An antibody Fv against a YkuS family protein

The target is a YkuS family protein from Bacillota, or possibly one domain of it. The site spans two helical stretches and their neighboring loops.

Target sequence: MERKIAVEDGLAPVKEFLRNKGYQVVGMQSGQQVDGAVVSGMDNNMMDIQNVVIDAPVVNARGKTPQDILQELESKWLH

Starting Fv: VH: DVQLQESGPSLVKPSQTLSLTCSVTGDSVTRRQWSWIRKFPGNRLEYMGYVSPIGRTYYNPSLKSRISITRDTSKNQYYLDLNSVTTEDTATYYCANDGLEYWGQGTLVTVSA VL: DIVLTQSPATLSVTPGNSVSLSCRASQSVDMFVHWYQQKSHESPRLLIKAASTRMSGIPSRFSGSGSGTDFTLSINSVETEDFGMYFCQQALSTPETFGGGTKLEIK

H: and L: mark the antibody's heavy and light chains, each numbered sequentially; unprefixed residues belong to the target. All structures and binding effects here are computed from modelled interfaces, not measured. Each variant is compared with the parent sequence, the best design so far.

We begin with H:R32H/H:I54V, where the CDR-H1 arginine rests on Gln71 and the CDR-H2 isoleucine on Trp77 and Leu78. The pair is predicted to weaken binding. No reliable pose emerges, so neither edit can be singled out.

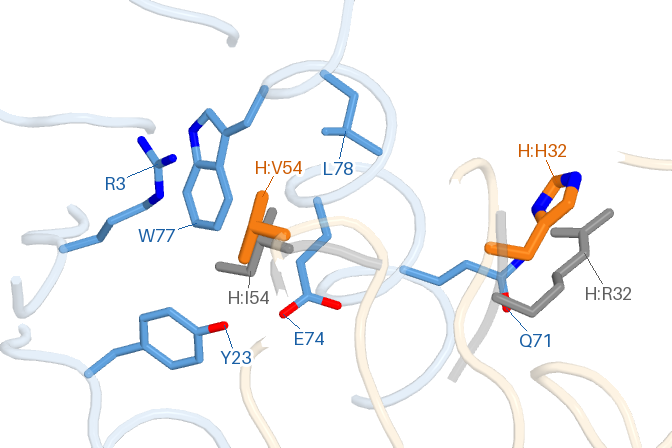
H:R32H/H:I54V near Gln71, Trp77 and Leu78, with old side chains gray, new ones orange and target residues blue. Only one of the repeated predictions is pictured each time, with dashes for its possible hydrogen bonds; a bond that most other predictions lack is treated as absent in the text.

H:Q33M replaces a CDR-H1 glutamine hydrogen-bonded to Gln67 and Glu74. The prediction is favorable, and the edit is kept. Methionine lies against Leu70 and Glu74, its backbone bonds to Gln71, and H:Ser52 and the H:Ile54 backbone now bond to Glu74. A flexible nonpolar chain probably suits Leu70, while neighbors satisfy the carboxylate.

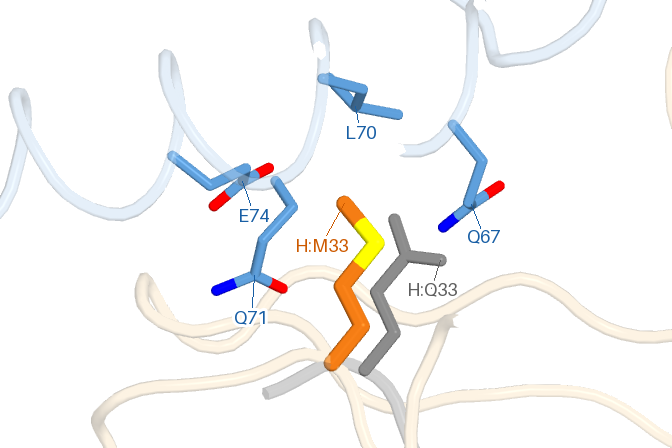
H:Q33M with Gln67, Leu70, Gln71 and Glu74.

H:P53I/H:R56K changes a proline against Glu74 and Leu78, and an arginine hydrogen-bonded to Tyr23 and the Lys21 backbone. The computed effect is positive, and both carry forward. Lysine keeps only its packing against Tyr23, but isoleucine adds Gln71 and a backbone hydrogen bond to Glu74. Proline lacks an amide hydrogen to donate, which may explain the gain, though the edits are not separated.

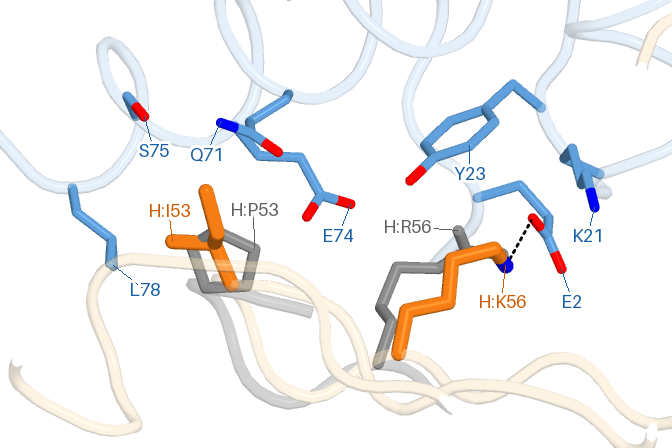
H:P53I/H:R56K with Lys21, Tyr23, Gln71, Glu74 and Leu78.

H:I53Y/L:T94Y exchanges that isoleucine, and a CDR-L3 threonine against Asn20, for aromatics. This is predicted to be strongly affinity-reducing. The complex cannot be placed with confidence; either ring might be too bulky.

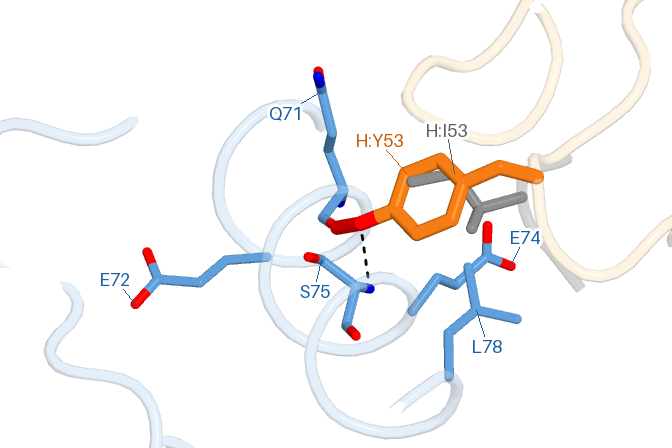
H:I53Y with Gln71, Glu74, Ser75 and Leu78.

In L:L92M/L:T94S, the outgoing CDR-L3 residues touch Pro13 and Asn20, respectively. The variant weakens predicted binding. Serine holds Asn20, but methionine leaves Pro13 and only grazes Glu16, Phe17 and Asn20, perhaps a poor trade for compact packing.

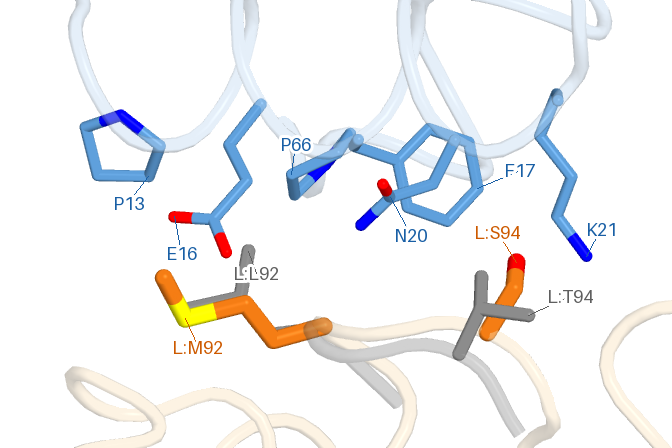
L:L92M/L:T94S with Pro13, Glu16, Phe17 and Asn20.

H:G99L/L:L92V alters a CDR-H3 glycine that scarcely reaches Gln67, and the same leucine on Pro13. The model finds this favorable, making it the parent sequence. Valine retains Pro13, H:Leu99 lies against Gln67 and Gln71, and the L:Ala91 backbone bonds to Gln67. Filling the space beside the glutamines is a plausible cause, though valine may contribute.

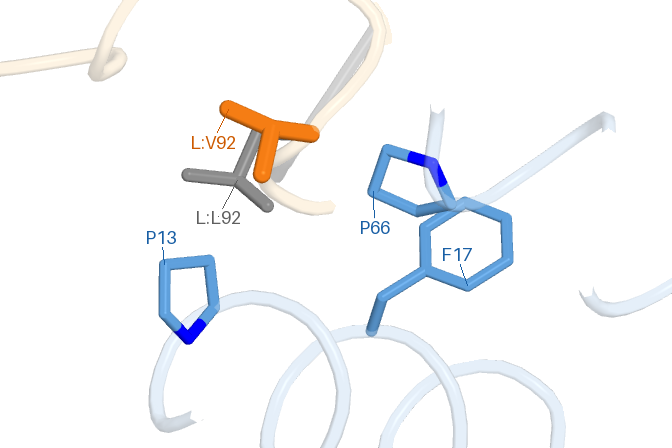
L:L92V with Pro13, Phe17 and Pro66.

H:T30Y/H:S52G/H:D98Y replaces a threonine brushing Leu78, the serine bonded to Glu74, and an aspartate now without a steady partner. The predicted effect is positive, and all three are retained. H:Tyr30 covers Leu78, H:Tyr98 meets Gln67, and L:His34 gains a hydrogen bond to Gln67. Glycine gives up the serine's bond, and L:Val92 leaves Pro13. The added aromatic surface may outweigh these losses.

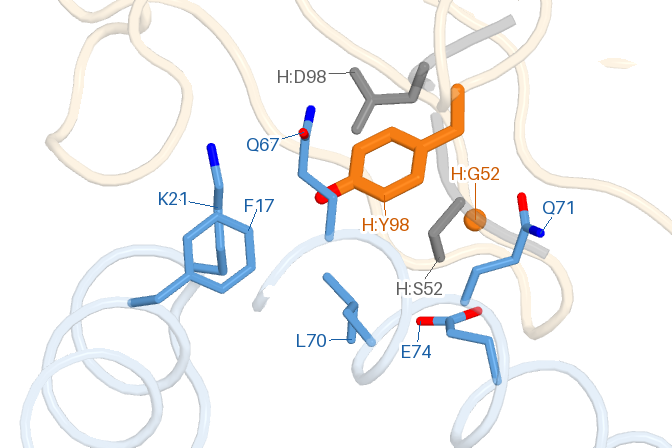
H:S52G/H:D98Y with Gln67, Leu70, Gln71 and Glu74.

H:G52P/H:Y98S changes that glycine, marginally touching Glu74, and the tyrosine on Gln67. The calculation marks it as strongly affinity-reducing. Proline also makes little contact, and serine merely skims Gln67 and Gln71. Losing the ring and constraining CDR-H2 could both cost, despite new backbone bonds nearby.

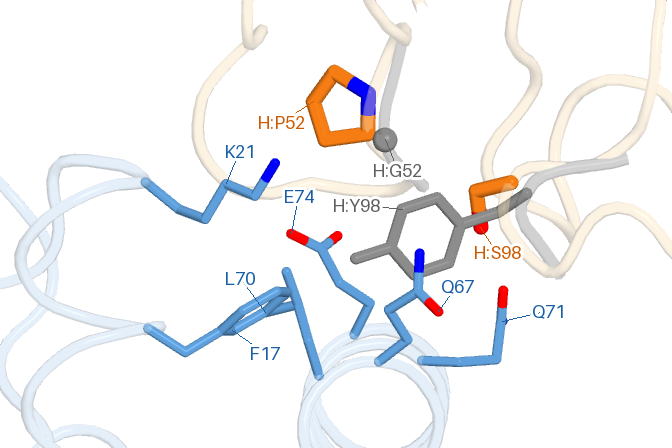
H:G52P/H:Y98S with Gln67, Gln71 and Glu74.

H:Y50M/H:G52N/H:K56L replaces a tyrosine against Lys21, the glycine near Glu74, and a lysine that now pairs with Glu2 and rests on Gly22 and Tyr23. Together they greatly weaken predicted binding. There is no trustworthy pose to interpret, although leucine cannot supply the salt bridge.

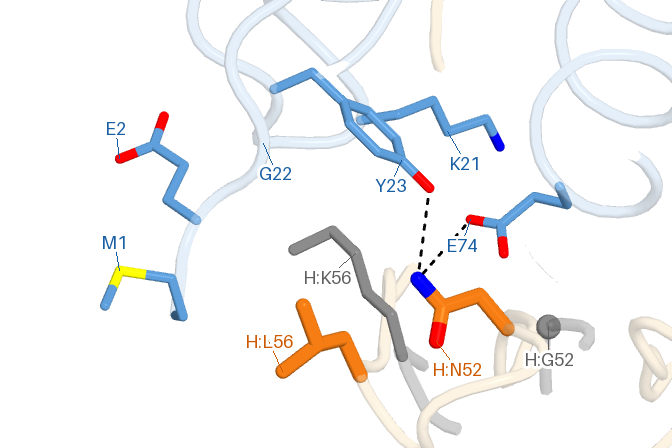
H:G52N/H:K56L with Glu2, Gly22, Tyr23 and Glu74.

H:K56P/H:Y98F/L:E96H changes that lysine, the tyrosine on Gln67, and a CDR-L3 glutamate paired with Lys21. The prediction is unfavorable. Phenylalanine touches Gln67 and Gln71, proline keeps only Tyr23, and histidine hydrogen-bonds to Lys21. Losing the salt bridges is a likely cost, as may be the loss of L:His34's bond to Gln67.

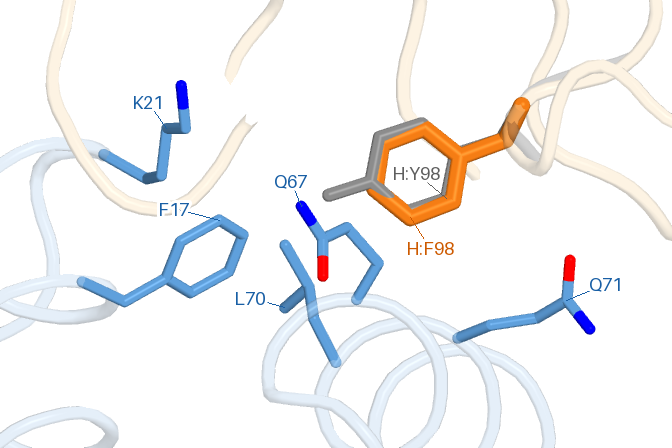
H:Y98F with Gln67, Leu70 and Gln71.

H:M33V shortens the methionine spanning Leu70, Gln71 and Glu74. Its computed effect is negative. Valine contacts only Gln71, and the H:Ile54 backbone loses Glu74. Reach seems to matter here as well as hydrophobicity.

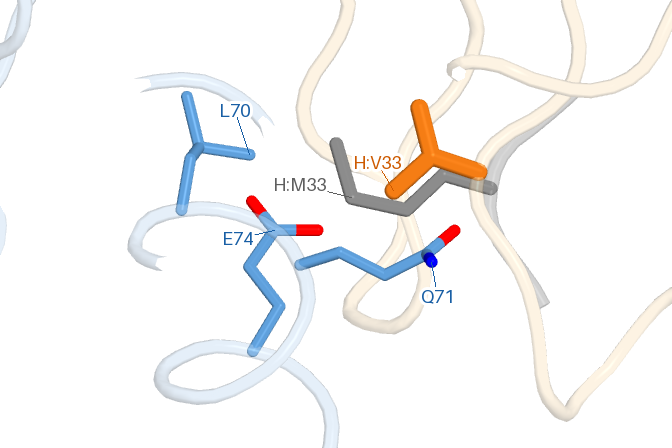
H:M33V with Leu70, Gln71 and Glu74.

H:M33S/L:A50P changes the same methionine and a CDR-L2 alanine just brushing Thr65. This is modelled as strongly affinity-reducing. Serine bonds to Glu74 and proline settles against Thr65, but methionine's packing is gone, as are the bonds from H:Ile54 to Glu74 and L:His34 to Gln67. That fits a need for length at H:33, though proline may share responsibility.

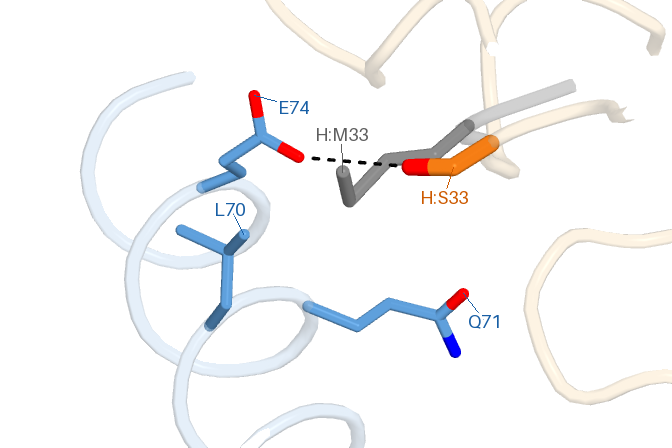
H:M33S with Leu70, Gln71 and Glu74.

H:G52H alone replaces the glycine beside Glu74. It is predicted to weaken binding sharply, leaving no dependable pose. Given the proline and asparagine variants too, I suspect there is little room here, although serine was accommodated earlier.

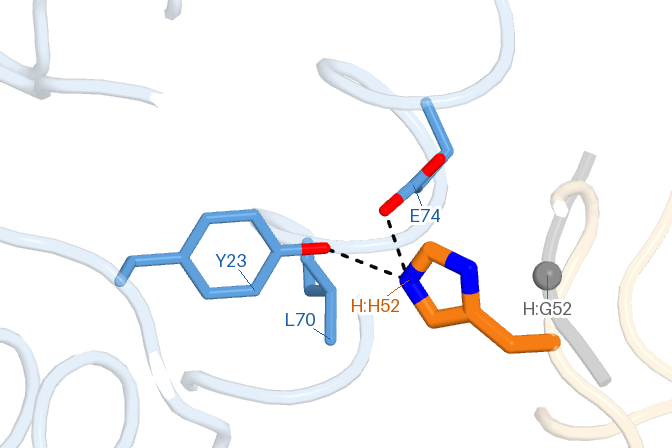
H:G52H with Tyr23, Leu70 and Glu74.

L:F32L replaces the CDR-L1 ring against Thr65 and Pro66. The modelled result is unfavorable. Leucine keeps both and adds Phe17, while H:Tyr50 loses Lys21 and H:Lys56 loses Gly22 and Tyr23. The local contacts do not explain the decline; a shift across the interface might.

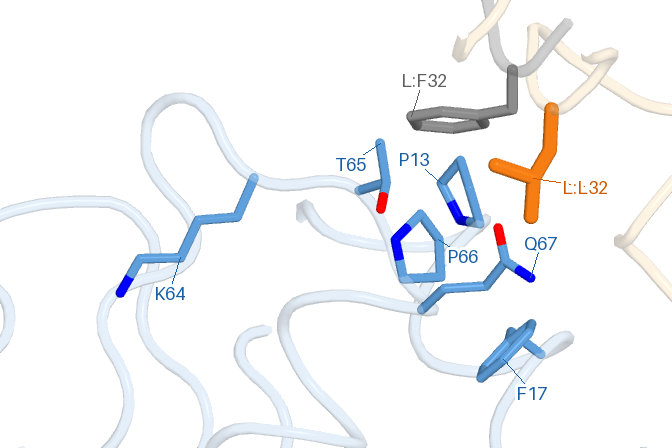
L:F32L with Phe17, Thr65 and Pro66.

H:I53R replaces the isoleucine lying along Glu74, Ser75 and Leu78. The predicted effect is negative. Arginine keeps the backbone bond to Glu74 and adds one to the Ser75 backbone, but packing against Glu74 goes, along with H:Ile54's bond to it. Compact nonpolar contact apparently serves better, even beside an acid.

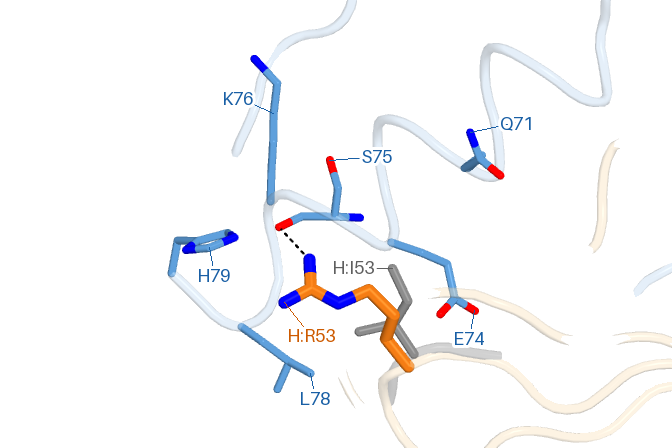
H:I53R with Glu74, Ser75 and Leu78.

H:Y30R/L:F32H exchanges the rings on Leu78 and on Thr65 and Pro66. The pair is computed to be roughly affinity-neutral and is not adopted. Both new residues keep those contacts, and H:Arg31 also reaches Leu78. These positions may tolerate polar side chains that cover the same surface.

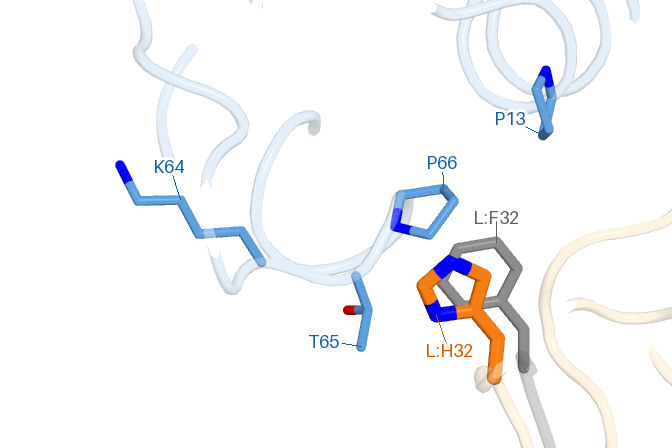
L:F32H with Thr65 and Pro66.

L:F32L/L:A91P changes the phenylalanine on Thr65 and Pro66 and a CDR-L3 alanine against Gln67. It has essentially no predicted effect on binding, so the parent sequence stays. Those contacts persist, and L:Val92 gains Phe17 and Pro66. Since L:F32L alone fared worse, proline seems to compensate, perhaps by repositioning CDR-L3.

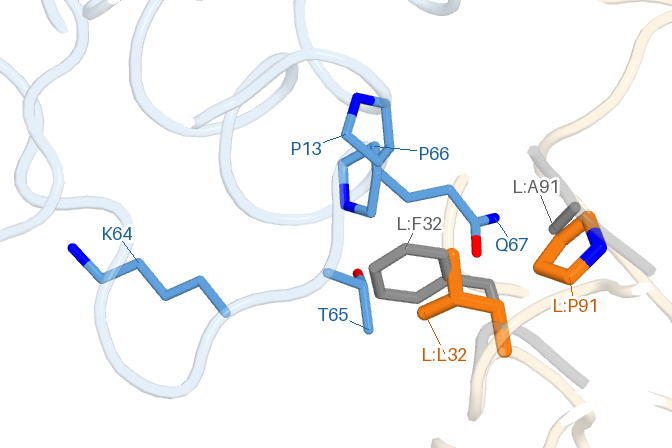
L:F32L/L:A91P with Thr65, Pro66 and Gln67.

The best design overall carries H:T30Y/H:Q33M/H:S52G/H:P53I/H:R56K/H:D98Y/H:G99L/L:L92V. Its predicted binding is far better than the start's, with moderate confidence in the interface.

Final Fv: VH: DVQLQESGPSLVKPSQTLSLTCSVTGDSVYRRMWSWIRKFPGNRLEYMGYVGIIGKTYYNPSLKSRISITRDTSKNQYYLDLNSVTTEDTATYYCANYLLEYWGQGTLVTVSA VL: DIVLTQSPATLSVTPGNSVSLSCRASQSVDMFVHWYQQKSHESPRLLIKAASTRMSGIPSRFSGSGSGTDFTLSINSVETEDFGMYFCQQAVSTPETFGGGTKLEIK

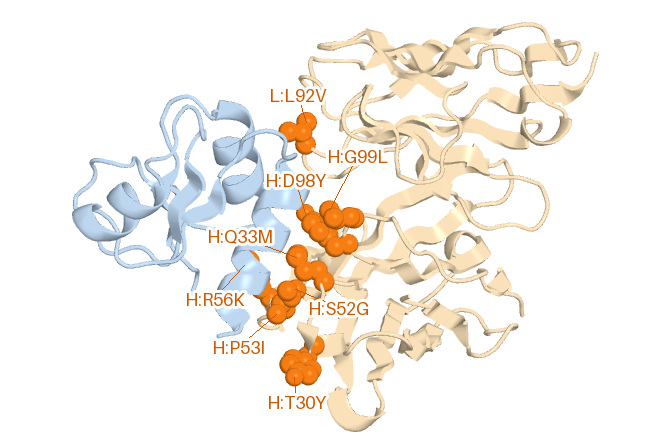
The final complex, target pale blue and binder pale orange, with side chains that differ from the start as orange spheres.

Against this target, the predictions favor covering the helix from Gln67 to Leu78 with largely nonpolar side chains. That means a long, flexible residue at H:33 over Leu70, a compact aliphatic one at H:53, and a ring at H:98 with leucine at H:99 beside the glutamines. H:Tyr30 on Leu78, H:Ile54 on Trp77 and L:Phe32 on Thr65 and Pro66 extend the cover, while the CDR-H2 backbone bonds to Glu74 and L:His34 to Gln67. Complementary charges surround this core: H:Lys56 with Glu2, L:Glu96 with Lys21, and framework L:Lys49 with Asp68.

The clearest things to avoid are bulk at H:52, a short side chain at H:33, arginine at H:53 and leucine at L:32 on its own. The predictions also lean toward keeping the salt bridges and the H:98 ring, though that evidence comes only from combined edits.